The target is a Colicin D immunity protein domain-containing protein from an unclassified Micromonospora.

Target sequence: MELSLTYYREGSREGEEEAVRIMARRLLAQTITPRDLTEWAYKFISWDGTPLADELIALDNAYEYADAVHDGQPYTSTATADIDAEVIGEARRLVGNAAESS

Starting binder: MKLTKEEFKEVVKEIVEEIEKAFKEGNEEEVKRLLKELKEVAKDNHEIDADKFIFSYIQPEDFERTGSEAIAKIQLRFIKELL

All structures and binding effects described here are computed predictions, not laboratory measurements.

The first variant makes the binder changes R77L and L82F. Arg77 forms a salt bridge with target Asp82 and a hydrogen bond to the backbone of target Ala79, while Leu82 rests against target Val69. Predicted binding is greatly reduced, and the starting design remains the baseline. No reliable complex emerges. Leucine can make neither of arginine's polar contacts, a plausible cause, though the larger ring at position 82 may contribute.

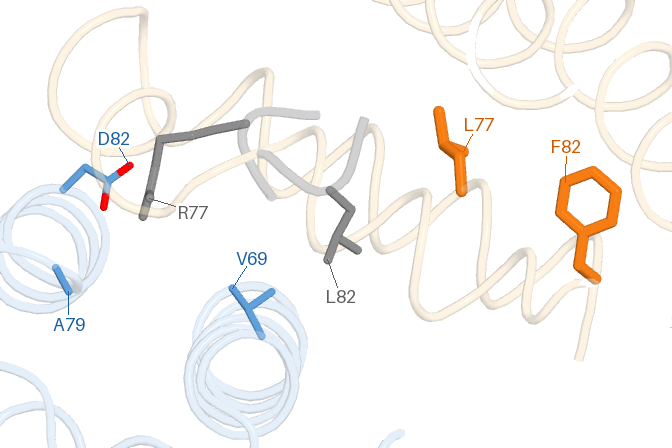
R77L and L82F are overlaid on the earlier pose near target Val69, Ala79 and Asp82, with old side chains gray, new ones orange and target residues blue. Each close-up shows one of several predicted models, with close polar atoms joined by dashes; only those that persist from model to model count as bonds in the text.

Next come Q59M and D62K. Gln59 only grazes target Tyr65, whereas Asp62 sits against target Ala58 and hydrogen-bonds to target Asn61 and Tyr65. The pair is expected to hurt badly and is dropped. The binder's placement becomes uncertain, perhaps because a long, positive lysine cannot accept the hydrogen bonds that aspartate can.

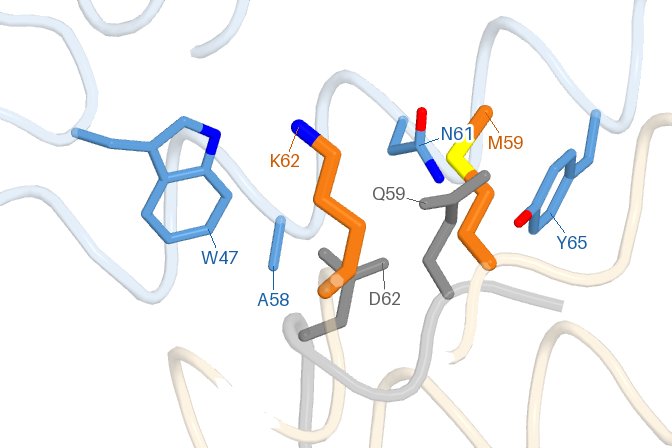
D62K and Q59M are shown with target Trp47, Ala58, Asn61 and Tyr65.

D62M replaces the same aspartate, this time alongside T66R, at a threonine that lies against target Asp54 and Glu55. Predicted binding is reduced, so the baseline stands. Again there is no dependable pose. Methionine lacks the hydrogen-bonding carboxylate, and arginine, although its charge suits the acidic neighbors, may be too long for threonine's place.

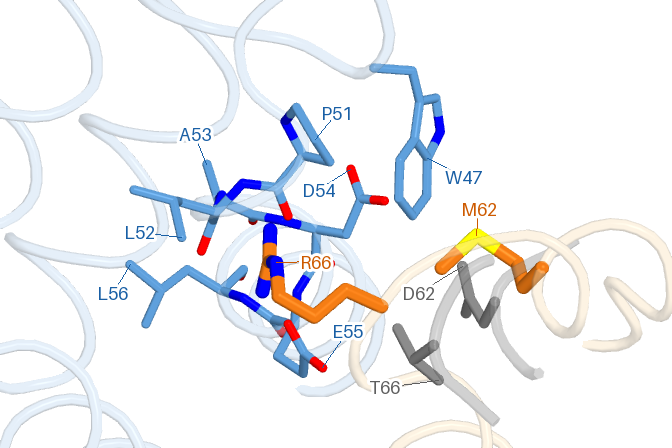
T66R and D62M are overlaid on the earlier pose near target Trp47, Asp54 and Glu55.

T66Q and R77W alter two residues that meet target acids, Thr66 at Asp54 and Glu55, and Arg77 at Asp82. Predicted binding falls sharply, and neither is kept. With no trustworthy structure to inspect, the missing salt bridge is a reasonable suspect, as is the longer side chain at 66.

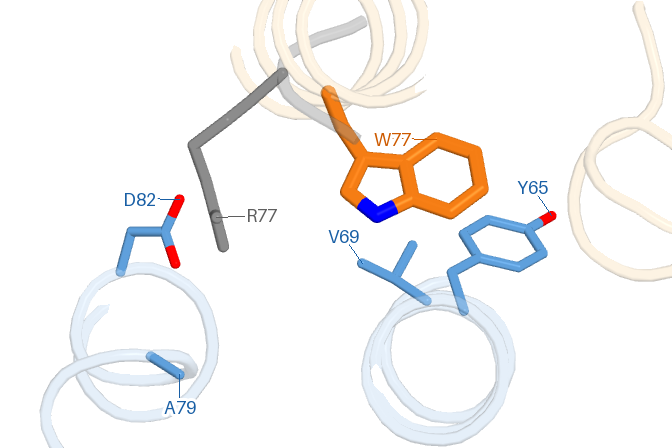
R77W is overlaid on the earlier pose among target Tyr65, Val69, Ala79 and Asp82.

S56M changes a serine with no lasting target contact, and F78K changes a ring nestled among target Tyr65, Ala66, Val69 and Ile83. This variant is expected to hurt severely and is set aside. It finds no settled pose, probably because burying lysine's charge in a hydrophobic patch is costly.

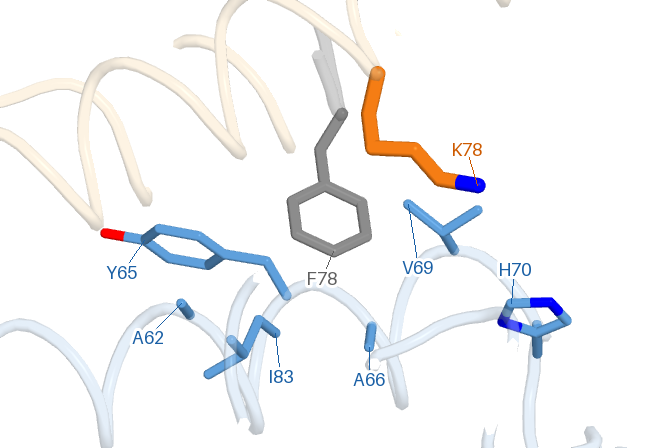
F78K is overlaid on the earlier pose among target Ala62, Tyr65, Ala66, Val69 and Ile83.

F78L revisits that ring, together with D51K at an aspartate that makes no regular target contact. Predicted binding is improved, and both changes enter the baseline. Leu78 fits against target Ala62, Tyr65 and Ala66, Lys51 brushes target Val69, and binder Ala70 loosens its contact with target Glu86. Leucine may fit the patch more neatly, and lysine may suit this acidic target, but their effects cannot be separated.

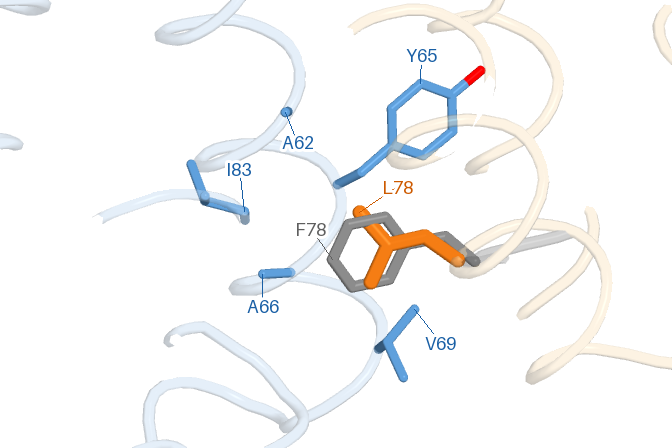
F78L is shown with target Ala62, Tyr65, Ala66, Val69 and Ile83.

I54L and L78I exchange isomers. Ile54 leans on target Tyr65 and Ala68, and Leu78 on target Ala62, Tyr65 and Ala66. The exchange is expected to hurt and is not adopted. Leu54 has no consistent target contact, and Ile78 only skims target Ala62, Val69 and Ile83. Binder Glu61 and Arg65 also lose packing against target Trp47 and Asp54, respectively. Since size and hydrophobicity are preserved, where each side chain branches seems to matter.

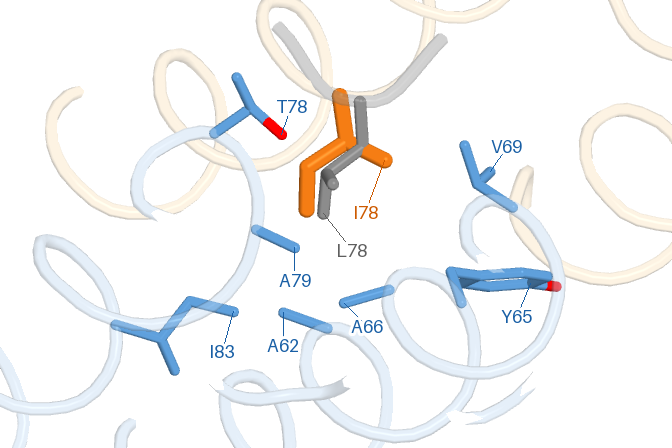
L78I is shown with nearby target residues including Ala62, Tyr65, Ala66, Val69 and Ile83.

I54V shortens that same isoleucine, while A70D replaces an alanine lying just within reach of target Glu86. Predicted binding is much reduced, leaving the baseline as it is. No convincing complex forms. The new aspartate may repel Glu86, and valine may fall short of target Tyr65 and Ala68.

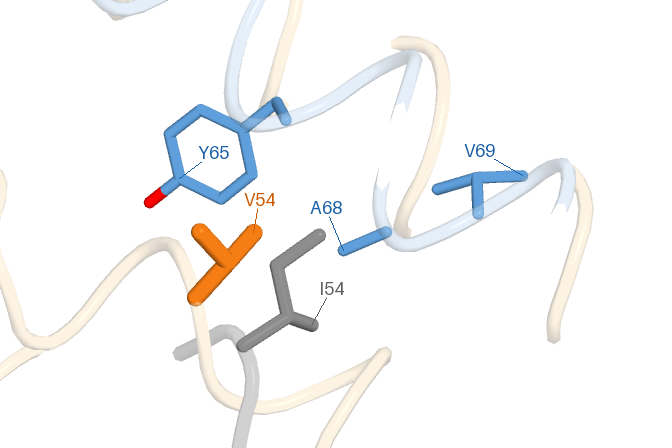
I54V is overlaid on the earlier pose beside target Tyr65, Ala68 and Val69.

I58N and Q59I change neighbors that lightly touch target Tyr65 and Asn61, respectively. Together they are expected to help, and this becomes the baseline. Both new residues merely graze target Tyr65, but other contacts rearrange. Binder Phe55 now packs against Tyr65, and Lys51 gains a salt bridge to target Asp71 and a hydrogen bond to the backbone of target Ala68. Binder Tyr57 lets go of Tyr65, and Glu61 is off target Trp47. The benefit may therefore be indirect, through how the third helix sits.

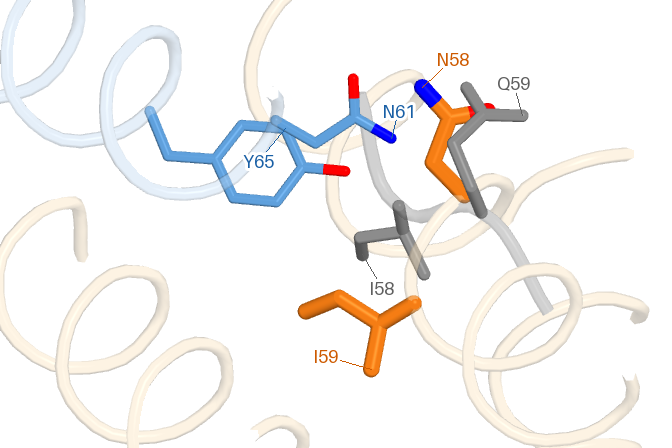
Q59I and I58N are shown with target Asn61 and Tyr65.

I71L and R77Q follow. Ile71 fits against target Glu55, Ala58 and Leu59, and Arg77 still holds target Asp82 and the Ala79 backbone. There is a large drop in predicted binding, and the variant is discarded. Its pose is unreliable. Neutral glutamine cannot form the salt bridge, and leucine may not match isoleucine's shape.

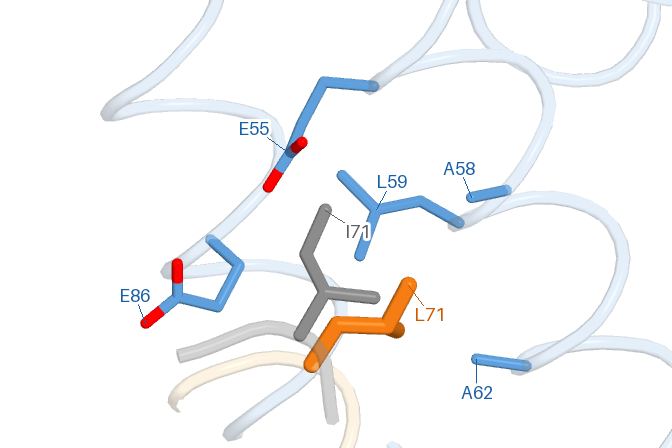
I71L is shown with target Glu55, Ala58, Leu59, Ala62 and Glu86.

H46P, in a loop, and F53S, in the third helix, change residues with no stable target contact. Predicted binding is improved, and both are carried forward. Neither new residue engages the target. Binder Ile79 and Leu82 gain contacts with target Tyr65 and Ala68, respectively, while Lys51 loses its salt bridge and hydrogen bond. Proline may stiffen the loop, but the contacts offer no clear explanation.

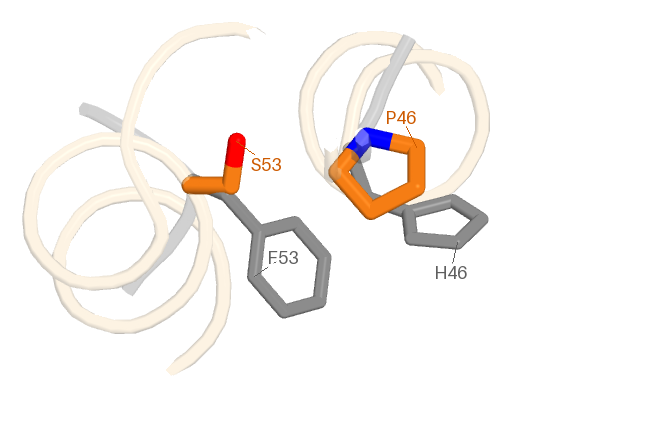
H46P and F53S are shown, with no target residue near enough to draw.

K51M replaces a lysine now just brushing target Ala68, and R77P replaces the arginine paired with target Asp82. These are expected to hurt greatly, so the baseline is retained. No credible pose results. Proline both removes the charge and tends to disrupt a helix, making it the likelier cause.

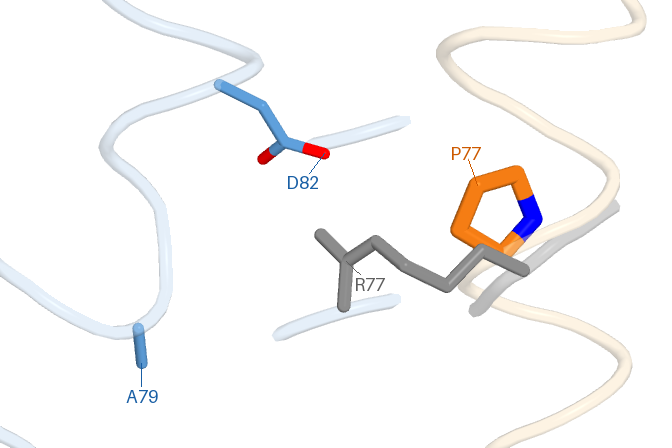
R77P is overlaid on the earlier pose near target Ala79 and Asp82.

V16A and V31A trim valines in the first and second helices, neither in regular contact with the target. The variant is expected to help and becomes the baseline. The alanines stay off the target too, so contacts do not account for the gain. Alanine favors helices more than valine does, which might steady the fold.

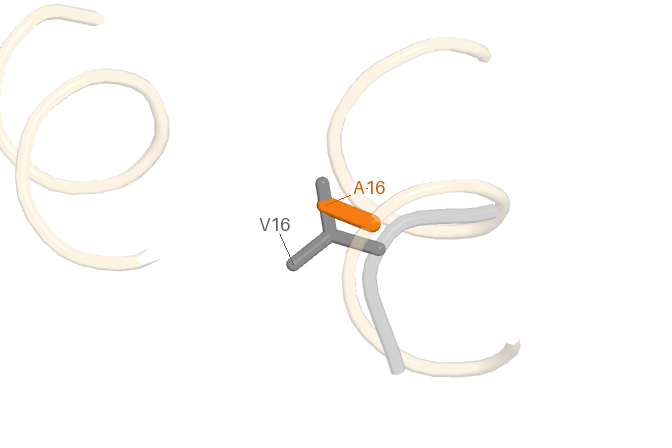
V16A is shown, with no target residue in drawing range.

I71E and Q75R add charges to the fourth helix. Ile71 lies on target Glu55, Ala58 and Leu59, while Gln75 rests on target Tyr65 and hydrogen-bonds to the Ala58 backbone. Predicted binding is sharply reduced, and both are rejected. The binder shifts: Glu71 meets target Ala58 and Asn61, Arg75 keeps Tyr65 without the hydrogen bond, and binder Asp62 leaves target Trp47 and Ala58. Binder Thr66 moves onto those two, and Ser68 hydrogen-bonds to target Glu55. A carboxylate probably fits poorly between a leucine and another acid.

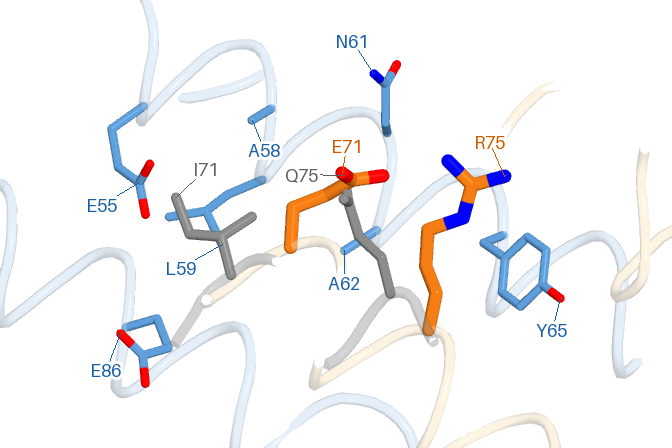
I71E and Q75R are shown with target residues including Glu55, Ala58, Leu59, Asn61 and Tyr65.

D44E and A50P alter helical residues that have no persistent target contact. Predicted binding is reduced, and the baseline holds. The replacements make no such contact either, yet binder Asp62 loses its contact with target Trp47. Proline might disturb the third helix, though the evidence is thin.

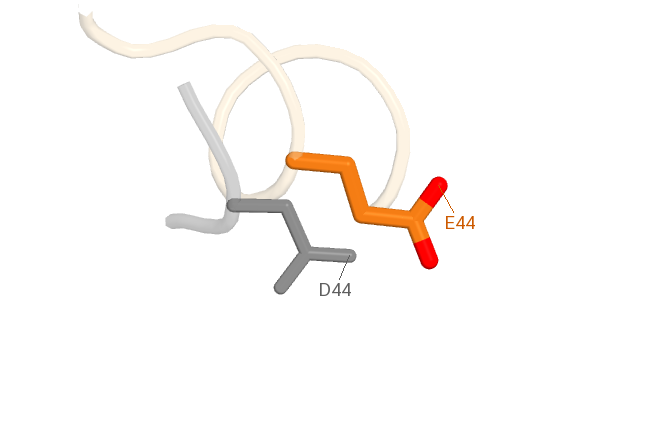
D44E is shown, with no target residue close by.

F55M and I74Y change two hydrophobic residues. Phe55 covers target Glu64, Tyr65 and Ala68, and Ile74 contacts target Asp82, Ile83 and Glu86. A large loss of binding is predicted, and neither change stays. The complex is poorly defined. Tyrosine may crowd its site, and methionine lacks phenylalanine's flat face.

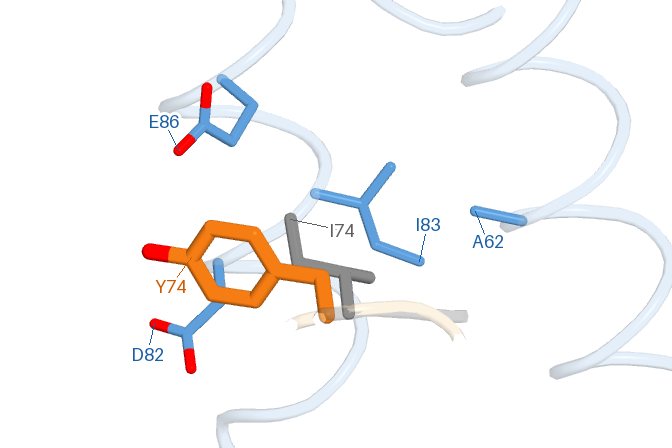
I74Y is shown with target Ala62, Asp82, Ile83 and Glu86.

I71M and L78V modify the side chains centered on target Ala58 and Ala62, respectively. Predicted binding is greatly reduced, so they are dropped. No firm pose is found. Both replacements are hydrophobic, which suggests that shape matters too: valine is shorter than leucine, and methionine is more flexible than isoleucine.

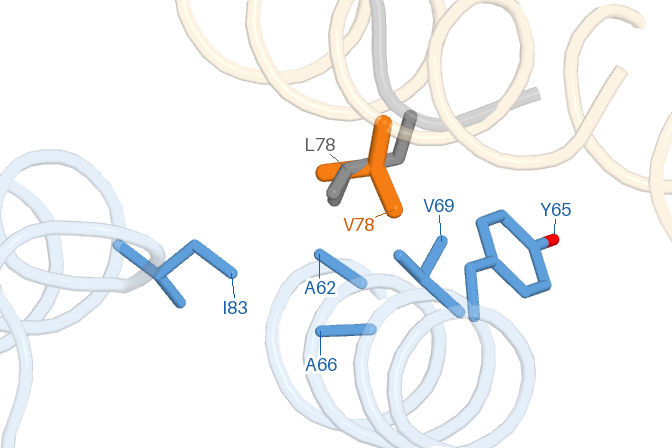
L78V is shown with target Ala62, Tyr65, Ala66, Val69 and Ile83.

F55Y adds a hydroxyl to the ring lying on target Glu64, Tyr65 and Ala68, and R65S shortens the arginine resting on target Trp47. The combination is expected to hurt substantially and is not kept. The binder has no secure placement. Serine probably cannot reach the tryptophan, and the hydroxyl may also be awkward to accommodate.

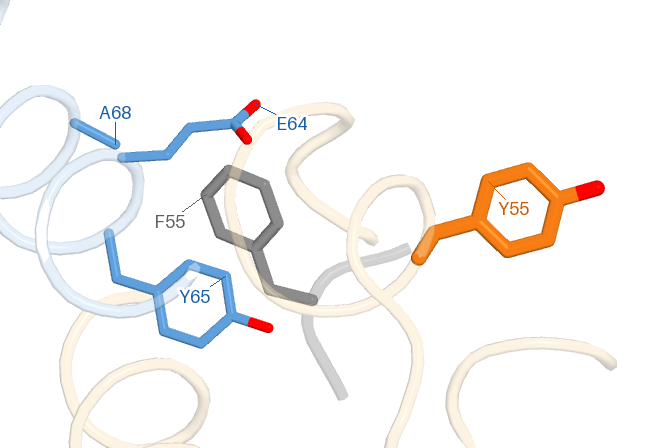
F55Y is overlaid on the earlier pose beside target Glu64, Tyr65 and Ala68.

T66V removes the hydroxyl from the threonine beside target Asp54 and Glu55, while L78A cuts back the leucine on target Ala62, Tyr65 and Ala66. Predicted binding drops steeply, and the baseline stays. No reliable pose remains. Alanine probably leaves the hydrophobic patch unfilled, and valine may suit the acids less well than threonine.

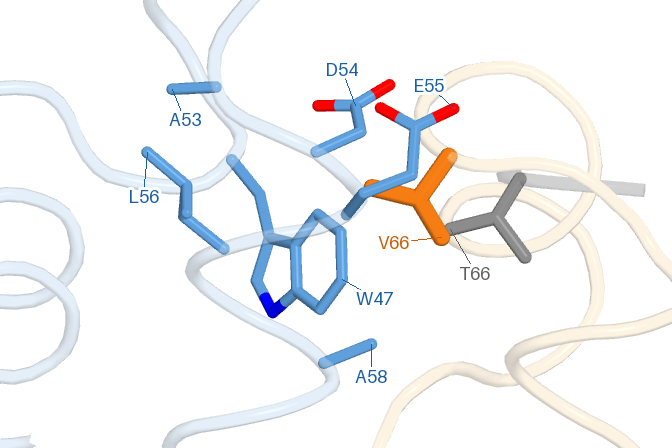
T66V is overlaid on the earlier pose near target Trp47, Asp54, Glu55 and Ala58.

The best design carries V16A, V31A, H46P, D51K, F53S, I58N, Q59I and F78L. Its predicted binding is greatly improved over the start, and its interface is modelled with confidence.

Final binder: MKLTKEEFKEVVKEIAEEIEKAFKEGNEEEAKRLLKELKEVAKDNPEIDAKKSIFSYNIPEDFERTGSEAIAKIQLRLIKELL

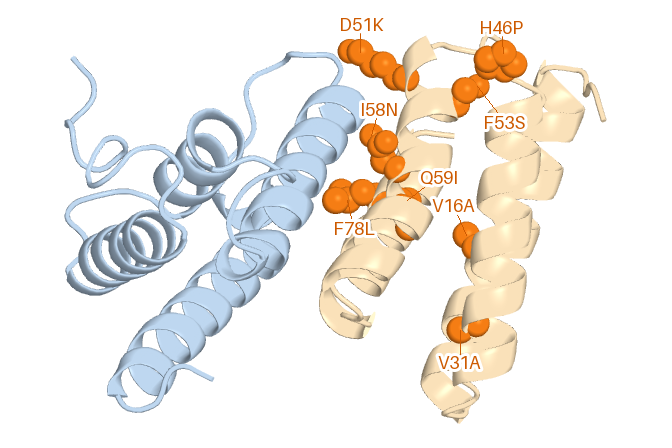
The final complex shows the target in pale blue, the binder in pale orange and the changed side chains as orange spheres.

The predictions favor a binder whose third and fourth helices present well-fitted hydrophobic side chains. Leu78 meets target Ala62, Tyr65 and Ala66, Ile71 meets target Ala58 and Leu59, and Ile74 meets target Ile83. Binder Phe55, Ile59 and Leu82 cover the stretch from target Glu64 to Val69.

Around these, the predictions favor keeping specific polar residues: Arg77 for target Asp82, Asp62 for target Asn61, Gln75 for the target Ala58 backbone, a compact Thr66 beside target Asp54 and Glu55, and a long Arg65 against target Trp47. They disfavor replacing Arg77, putting charge at 71 or 78, shrinking Leu78, or assuming that similar hydrophobic residues are interchangeable. Because every variant pairs two changes, these preferences are inferences, best supported at positions 66, 71, 77 and 78, where several replacements were tried.